User: A lone tyrosine sits among leucines, alanines and acidic residues on a mostly helical face of my target, a carrier domain-containing protein from Streptomycetaceae. How does this nanobody meet that face?

Target: MSVAFNLLMQILMETFGLPKRNLHPDATFAELEMDSLSLTELSVLIEEHTGLQMSPFRVKITLTEAADLVDDAADEYLDRMAAAEQEQQRVATARARA

Starting nanobody: QVQLVESGGGLVQPGGSLRLSCVASGFTSFLFSISDMGWFRQAPGKEREGLSRIAGGDSGTTSYSDSVKGRFTISRDNAKNTVYLQMNSLKPEDTAVYYCARVRGGGIPDDGRHYWGQGTQVTVSS

Predicted complex (target, then binder):
Amino acid sequence: MSVAFNLLMQILMETFGLPKRNLHPDATFAELEMDSLSLTELSVLIEEHTGLQMSPFRVKITLTEAADLVDDAADEYLDRMAAAEQEQQRVATARARA
Amino acid sequence: QVQLVESGGGLVQPGGSLRLSCVASGFTSFLFSISDMGWFRQAPGKEREGLSRIAGGDSGTTSYSDSVKGRFTISRDNAKNTVYLQMNSLKPEDTAVYYCARVRGGGIPDDGRHYWGQGTQVTVSS
Repeated sequence: MSVAFNLLMQILMETFGLPKRNLHPDATFAELEMDSLSLTELSVLIEEHTGLQMSPFRVKITLTEAADLVDDAADEYLDRMAAAEQEQQRVATARARA
Repeated sequence: QVQLVESGGGLVQPGGSLRLSCVASGFTSFLFSISDMGWFRQAPGKEREGLSRIAGGDSGTTSYSDSVKGRFTISRDNAKNTVYLQMNSLKPEDTAVYYCARVRGGGIPDDGRHYWGQGTQVTVSS
């Protein structure tokens, strides 16, 4: 299981009180009886744990699909941070040589 | 705000051991734990050489270059946002600046997307 999937499991169990036996990879949020307000709350909790701003999940996606979306967002965020730091280092090096 | 800071370098005699640490600041524990991390080195006048990689996520799969396999061990502690390189049976040819990096792509070679630490000097000399 991915780190993102384990994080989702933790939040769903600890904050939403969902029984662990219901939290399998193919379960959808609709099957877990979560509505759009609950999914908005979930997106806030994910941001608190990860620093990632994400749109709320759709009710018809599975827990695996949600975890994949978190992993994709994390990769994109880290790539953007690395690119920005490389540009700042390039600028700093150019100024030091001038 | 992401910084990779290596420590643990120094002077050691041939046959000795060192343990390098690399702390990743500016990462949440989640973001660090999914990051592939690696160790590299560069000796004066040579190209930077990839030594070892440790995958992020549940895999934790490690790989090593032939030059260090069996002597060096990479590990990580995701709770401390830290990756380690245990270096045993050190030889004078291991003398170099050692860098950690967040690695992108399928291999150790730098494809321009790696994010680098500042480096720590390791000198193996009698």

Advisor: All structures and binding effects discussed here are computed predictions rather than measurements. Numbering runs sequentially along each chain, without an antibody scheme.

In the nanobody's CDR1 loop, L31 lies against that tyrosine, target Y77, along with L52, A74 and L78. Binder F30 nestles among target V3, A4, L7, T50 and V70, while binder T28 hydrogen-bonds to the T50 backbone. From CDR3, R102 and R104 form salt bridges with target D79. Each variant is compared with its parent, the best design so far.

User: What does D58->R in CDR2 do?

Advisor: It is predicted to be neutral, so the parent stays. Aspartate hydrogen-bonds to the backbone of target M1, whereas arginine only grazes M1 and N6. Binder V2 also loses contact with target M81. The bond at the chain's tip appears dispensable.

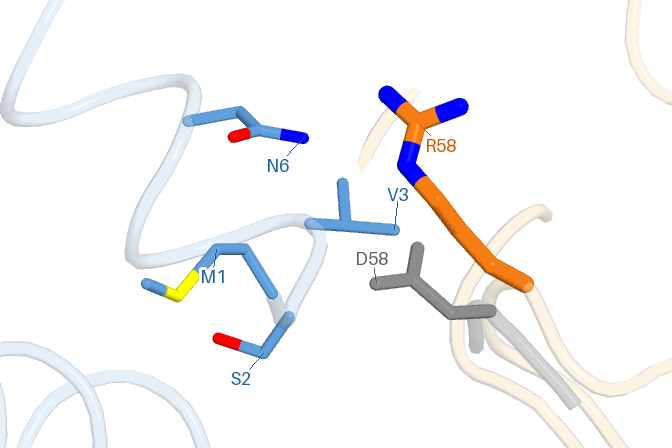
D58->R near target M1, V3 and N6, with the old side chain gray, the new one orange and target residues blue. In every panel, a dashed line is a polar contact in that particular model; a bond that most other predictions lack is treated as absent in the text.

User: And L31->Y in CDR1?

Advisor: Predicted affinity decreases sharply. Leucine fits against target L52, A74, Y77 and L78, but the variant cannot be placed reliably. A larger, rigid ring with a hydroxyl may not suit that hydrophobic patch.

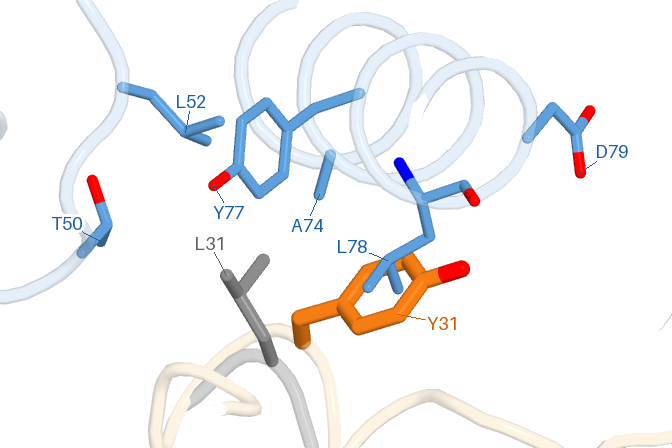
L31->Y overlaid on the parent's pose, with target L52, A74, Y77 and L78.

User: What about S33->L in CDR1 with R104->T in CDR3?

Advisor: The pair is predicted to be neutral and is not kept. Leucine touches target V3 as serine does, while threonine gives up the salt bridge to target D79. A gain could be offsetting a loss, but this variant cannot separate them.

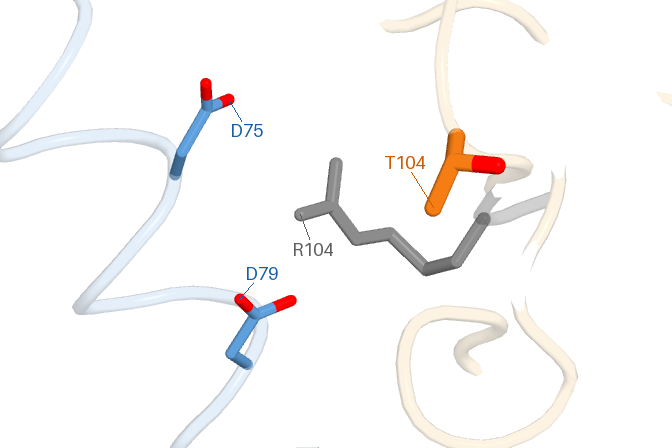
R104->T beside target D75 and D79.

User: How does R113->L in CDR3 fare?

Advisor: Predicted affinity increases, and this becomes the parent. Arginine has no stable partner on the target, whereas leucine rests against A82 and A83. Their small methyl side chains plausibly leave room for a nonpolar group to approach the helix.

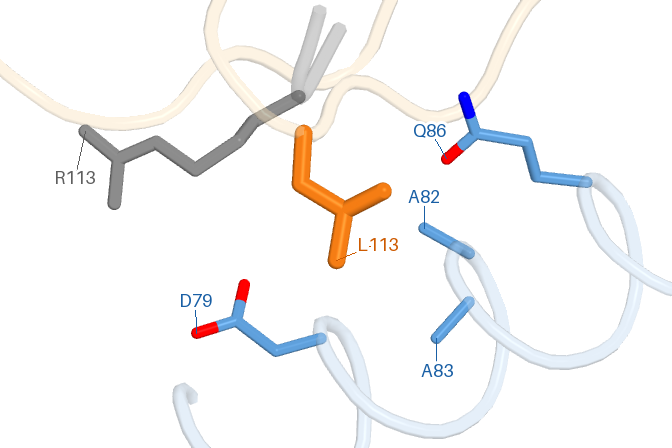
R113->L with target D79, A82, A83 and Q86.

User: Suppose T28->V in CDR1 comes with G57->S in CDR2?

Advisor: Together they are predicted to be strongly deleterious. In the parent, T28 bonds to the backbone of target T50 and G57 brushes target V3; the variant has no dependable pose. Valine resembles threonine in shape but lacks its hydroxyl, a possible cause, though either edit could be responsible.

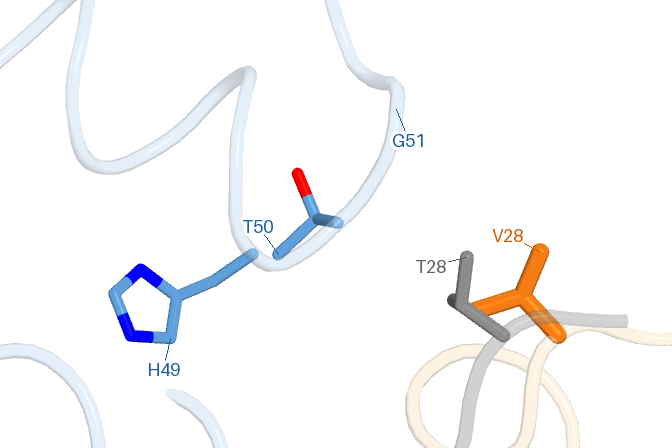
T28->V beside target H49, T50 and G51.

User: What happens with I34->V in CDR1?

Advisor: Predicted affinity holds about level, and the parent stays. Isoleucine reaches target V3 and A74; valine, a carbon smaller, keeps only V3. That A74 contact seems to add little.

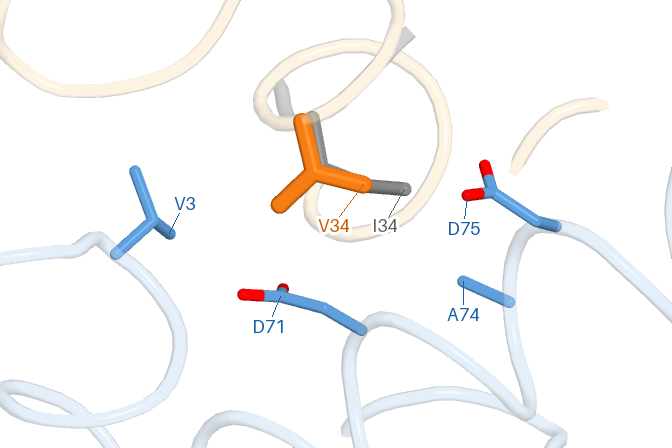
I34->V with target V3, D71, A74 and D75.

User: And S33->L alone?

Advisor: This edit is predicted to be beneficial and joins L113 in the parent. Both side chains touch target V3, but leucine probably covers the nonpolar valine better than a small, polar serine can. This hints that R104->T masks a gain in the earlier pair, although the parents differ.

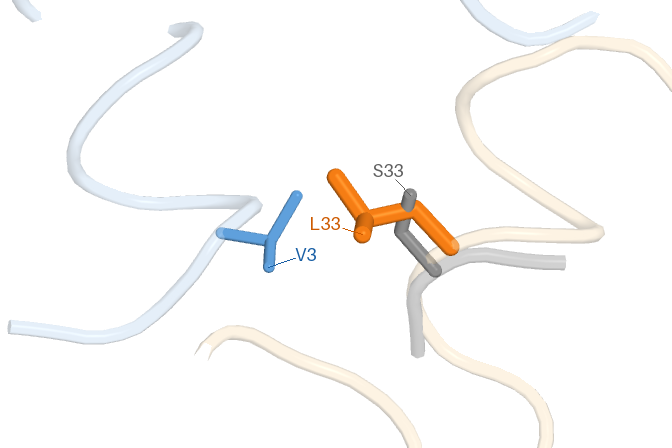
S33->L beside target V3.

User: What does S35->L in CDR1 do?

Advisor: It brings a large decrease in predicted affinity. Leucine settles against target L78, which serine only skims. However, binder R104 loses its contact and salt bridge with target D79, and binder T28 loses its close fit against target T50. Accommodating this particular side chain may shift the loops.

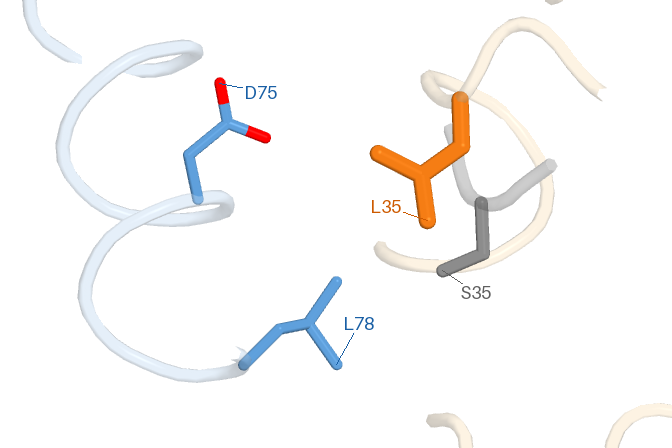
S35->L near target D75 and L78.

User: How about R104->T with H114->S, both in CDR3?

Advisor: Predicted affinity decreases. Here the parent's R104 forms salt bridges with target D75 and D79, and threonine holds neither. Position 114 makes only glancing contact before and after, while binder V2 gains contact with target M81. Lost charge pairing is the likelier cause, though the edits are not separated.

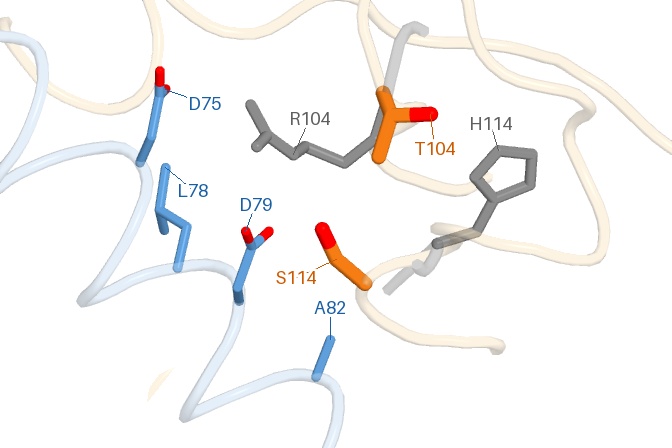
R104->T and H114->S with target D75, L78, D79 and A82.

User: What of T28->R?

Advisor: It is predicted to be highly deleterious. Threonine's hydrogen bond and snug contact with target T50 give way to faint contacts along E47 through G51. The nearby glutamates might seem to invite arginine, but apparently cannot make up for the short-range fit.

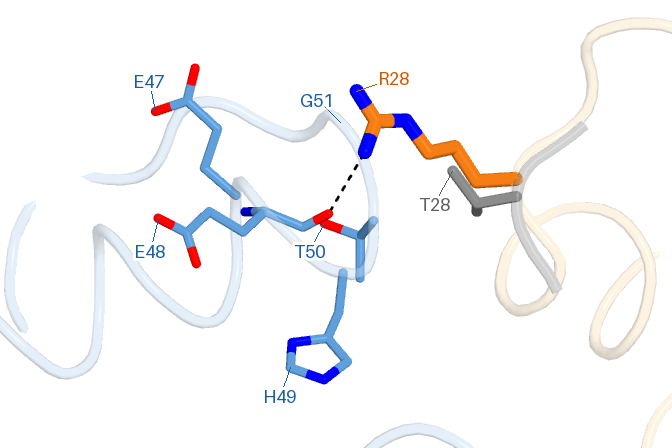
T28->R alongside target E47, E48, H49, T50 and G51.

User: And S35->M together with L113->N?

Advisor: Predicted affinity increases, so both edits pass into the parent. Methionine turns serine's light touch on target L78 into full contact, and binder V2 picks up target M81. Leucine 113 lies against target D79 and A83, whereas asparagine only brushes that helix. Flexible, unbranched methionine may fit at 35 where branched leucine disturbs its neighbours, but neither edit can take the credit alone.

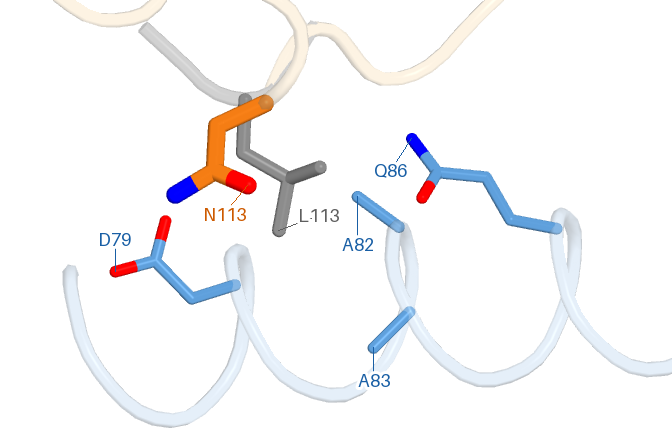
L113->N with target D79, A82, A83 and Q86.

User: What follows from F30->V with L31->Q in CDR1?

Advisor: Predicted affinity decreases steeply. The parent's F30 sits among target V3, A4, L7, T50 and V70, and its L31 meets A74 and Y77. No trustworthy pose emerges for the variant. Shrinking one side chain and making the other polar probably undermines hydrophobic burial, with each edit's share unknown.

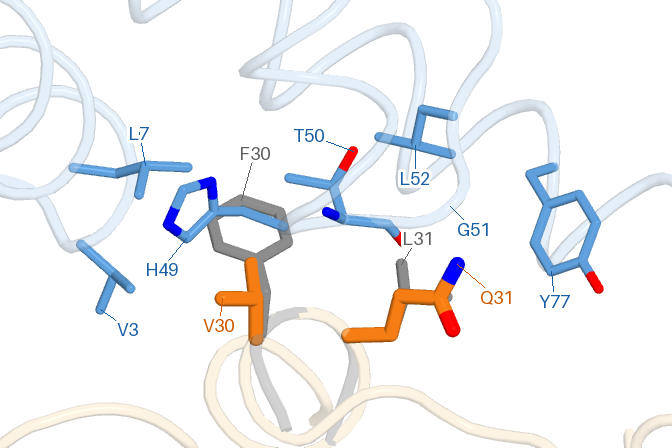
F30->V and L31->Q overlaid on the parent's pose, with target V3, L7, T50, L52 and Y77.

User: How does I34->V behave in this parent?

Advisor: Again it is predicted to be neutral, and isoleucine stays. Either residue touches target V3, so the smaller one seems sufficient.

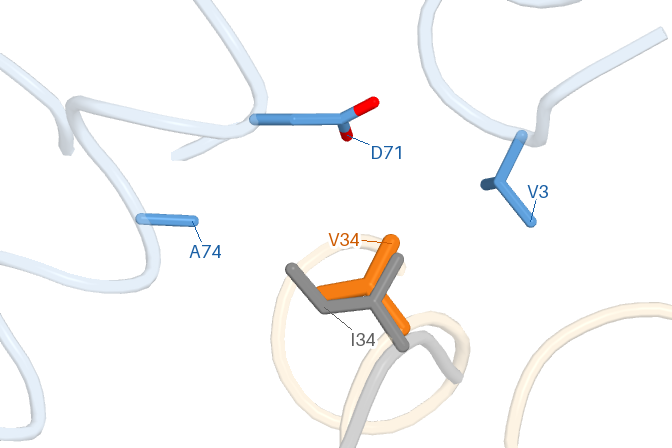
I34->V near target V3, D71 and A74.

User: And T28->Q?

Advisor: The edit is predicted to be strongly deleterious. Glutamine lies against target T50 and G51 but lacks threonine's hydrogen bond to the backbone. Alongside the valine and arginine variants, this suggests that the position needs a hydroxyl held at short reach, beyond mere contact or polarity.

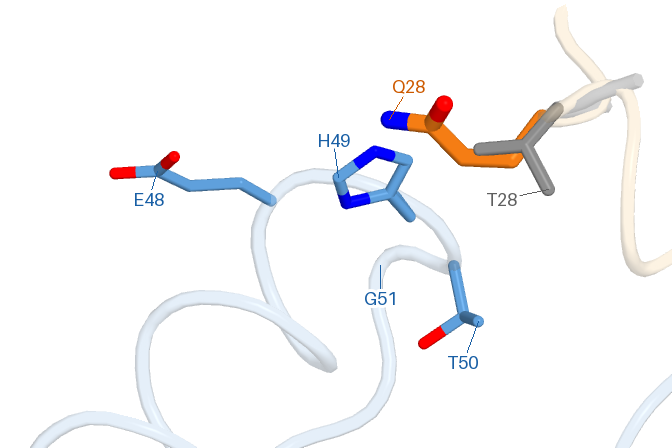
T28->Q beside target E48, H49, T50 and G51.

User: What about R102->Q in CDR3?

Advisor: Predicted affinity is essentially unchanged, and the parent stays. Glutamine keeps the contact with target L78 but drops the salt bridges to D75 and D79. Meanwhile binder I34 gains target A74 and L78, and binder F27 moves from target L78 to M81. These shifts may compensate, or the bridges may contribute little.

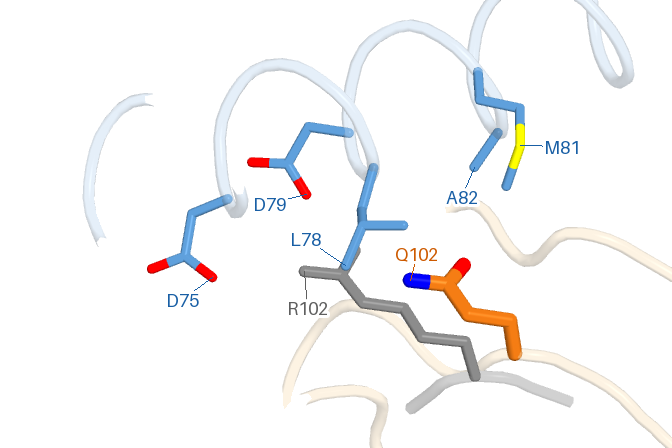
R102->Q with target D75, L78, D79 and M81.

User: How does F30->Y fare?

Advisor: It is predicted to be neutral and is not carried forward. Tyrosine retains target V3, L7 and T50 while losing A4 and V70, and binder L31 gains target L52. Keeping an aromatic ring seems to preserve enough of the fit.

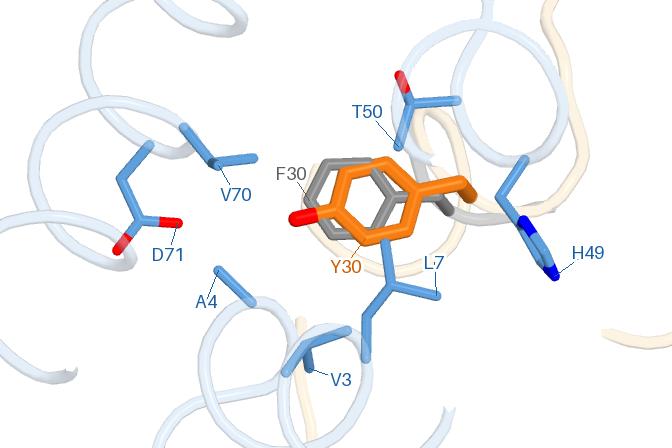
F30->Y among target V3, A4, L7, T50 and V70.

User: And D58->S?

Advisor: Predicted affinity stays about the same, so the parent stands. Aspartate only grazes target M1 in this parent, and serine makes no lasting contact. As with arginine, the position looks peripheral.

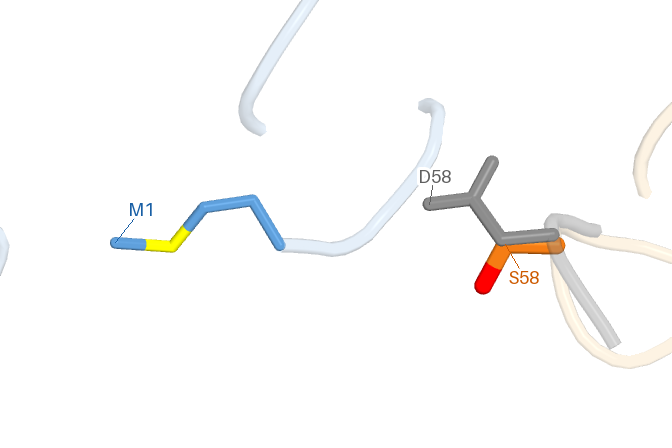
D58->S near target M1.

User: Which design is best overall?

Advisor: The one carrying S33->L, S35->M and R113->N, the last reached by way of leucine. Its predicted affinity is far higher than the starting nanobody's, with moderate confidence in the modelled interface.

Final nanobody: QVQLVESGGGLVQPGGSLRLSCVASGFTSFLFLIMDMGWFRQAPGKEREGLSRIAGGDSGTTSYSDSVKGRFTISRDNAKNTVYLQMNSLKPEDTAVYYCARVRGGGIPDDGNHYWGQGTQVTVSS

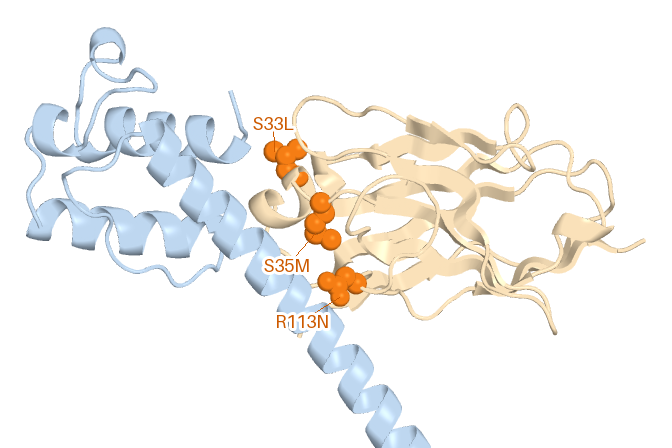
The final complex, with the target pale blue, the binder pale orange and side chains that differ from the start as orange spheres.

User: So what does this target want from a binder?

Advisor: The predictions favor a largely hydrophobic CDR1 with a precise polar anchor: binder T28, bonded to the backbone of target T50. Beside it, they favor an aromatic ring at 30 for the patch around target V3 and L7, and leucine at 31 against target A74 and Y77. Leucine at 33 and isoleucine or valine at 34 cover target V3. Methionine at 35 meets target L78, though its support comes only in combination with binder N113.

In CDR3, they favor keeping R104 opposite target D75 and D79, an inference from paired edits, while 102 accepts glutamine. At 113, leucine is preferred to arginine, and asparagine serves alongside M35. Position 58 in CDR2 tolerates varied chemistry.

The binder edits to avoid, by these predictions, are replacing T28, putting tyrosine at 31 or leucine at 35, and shrinking 30 while making 31 polar. A new hydrophobic contact seems worthwhile only when the anchors around it stay in place.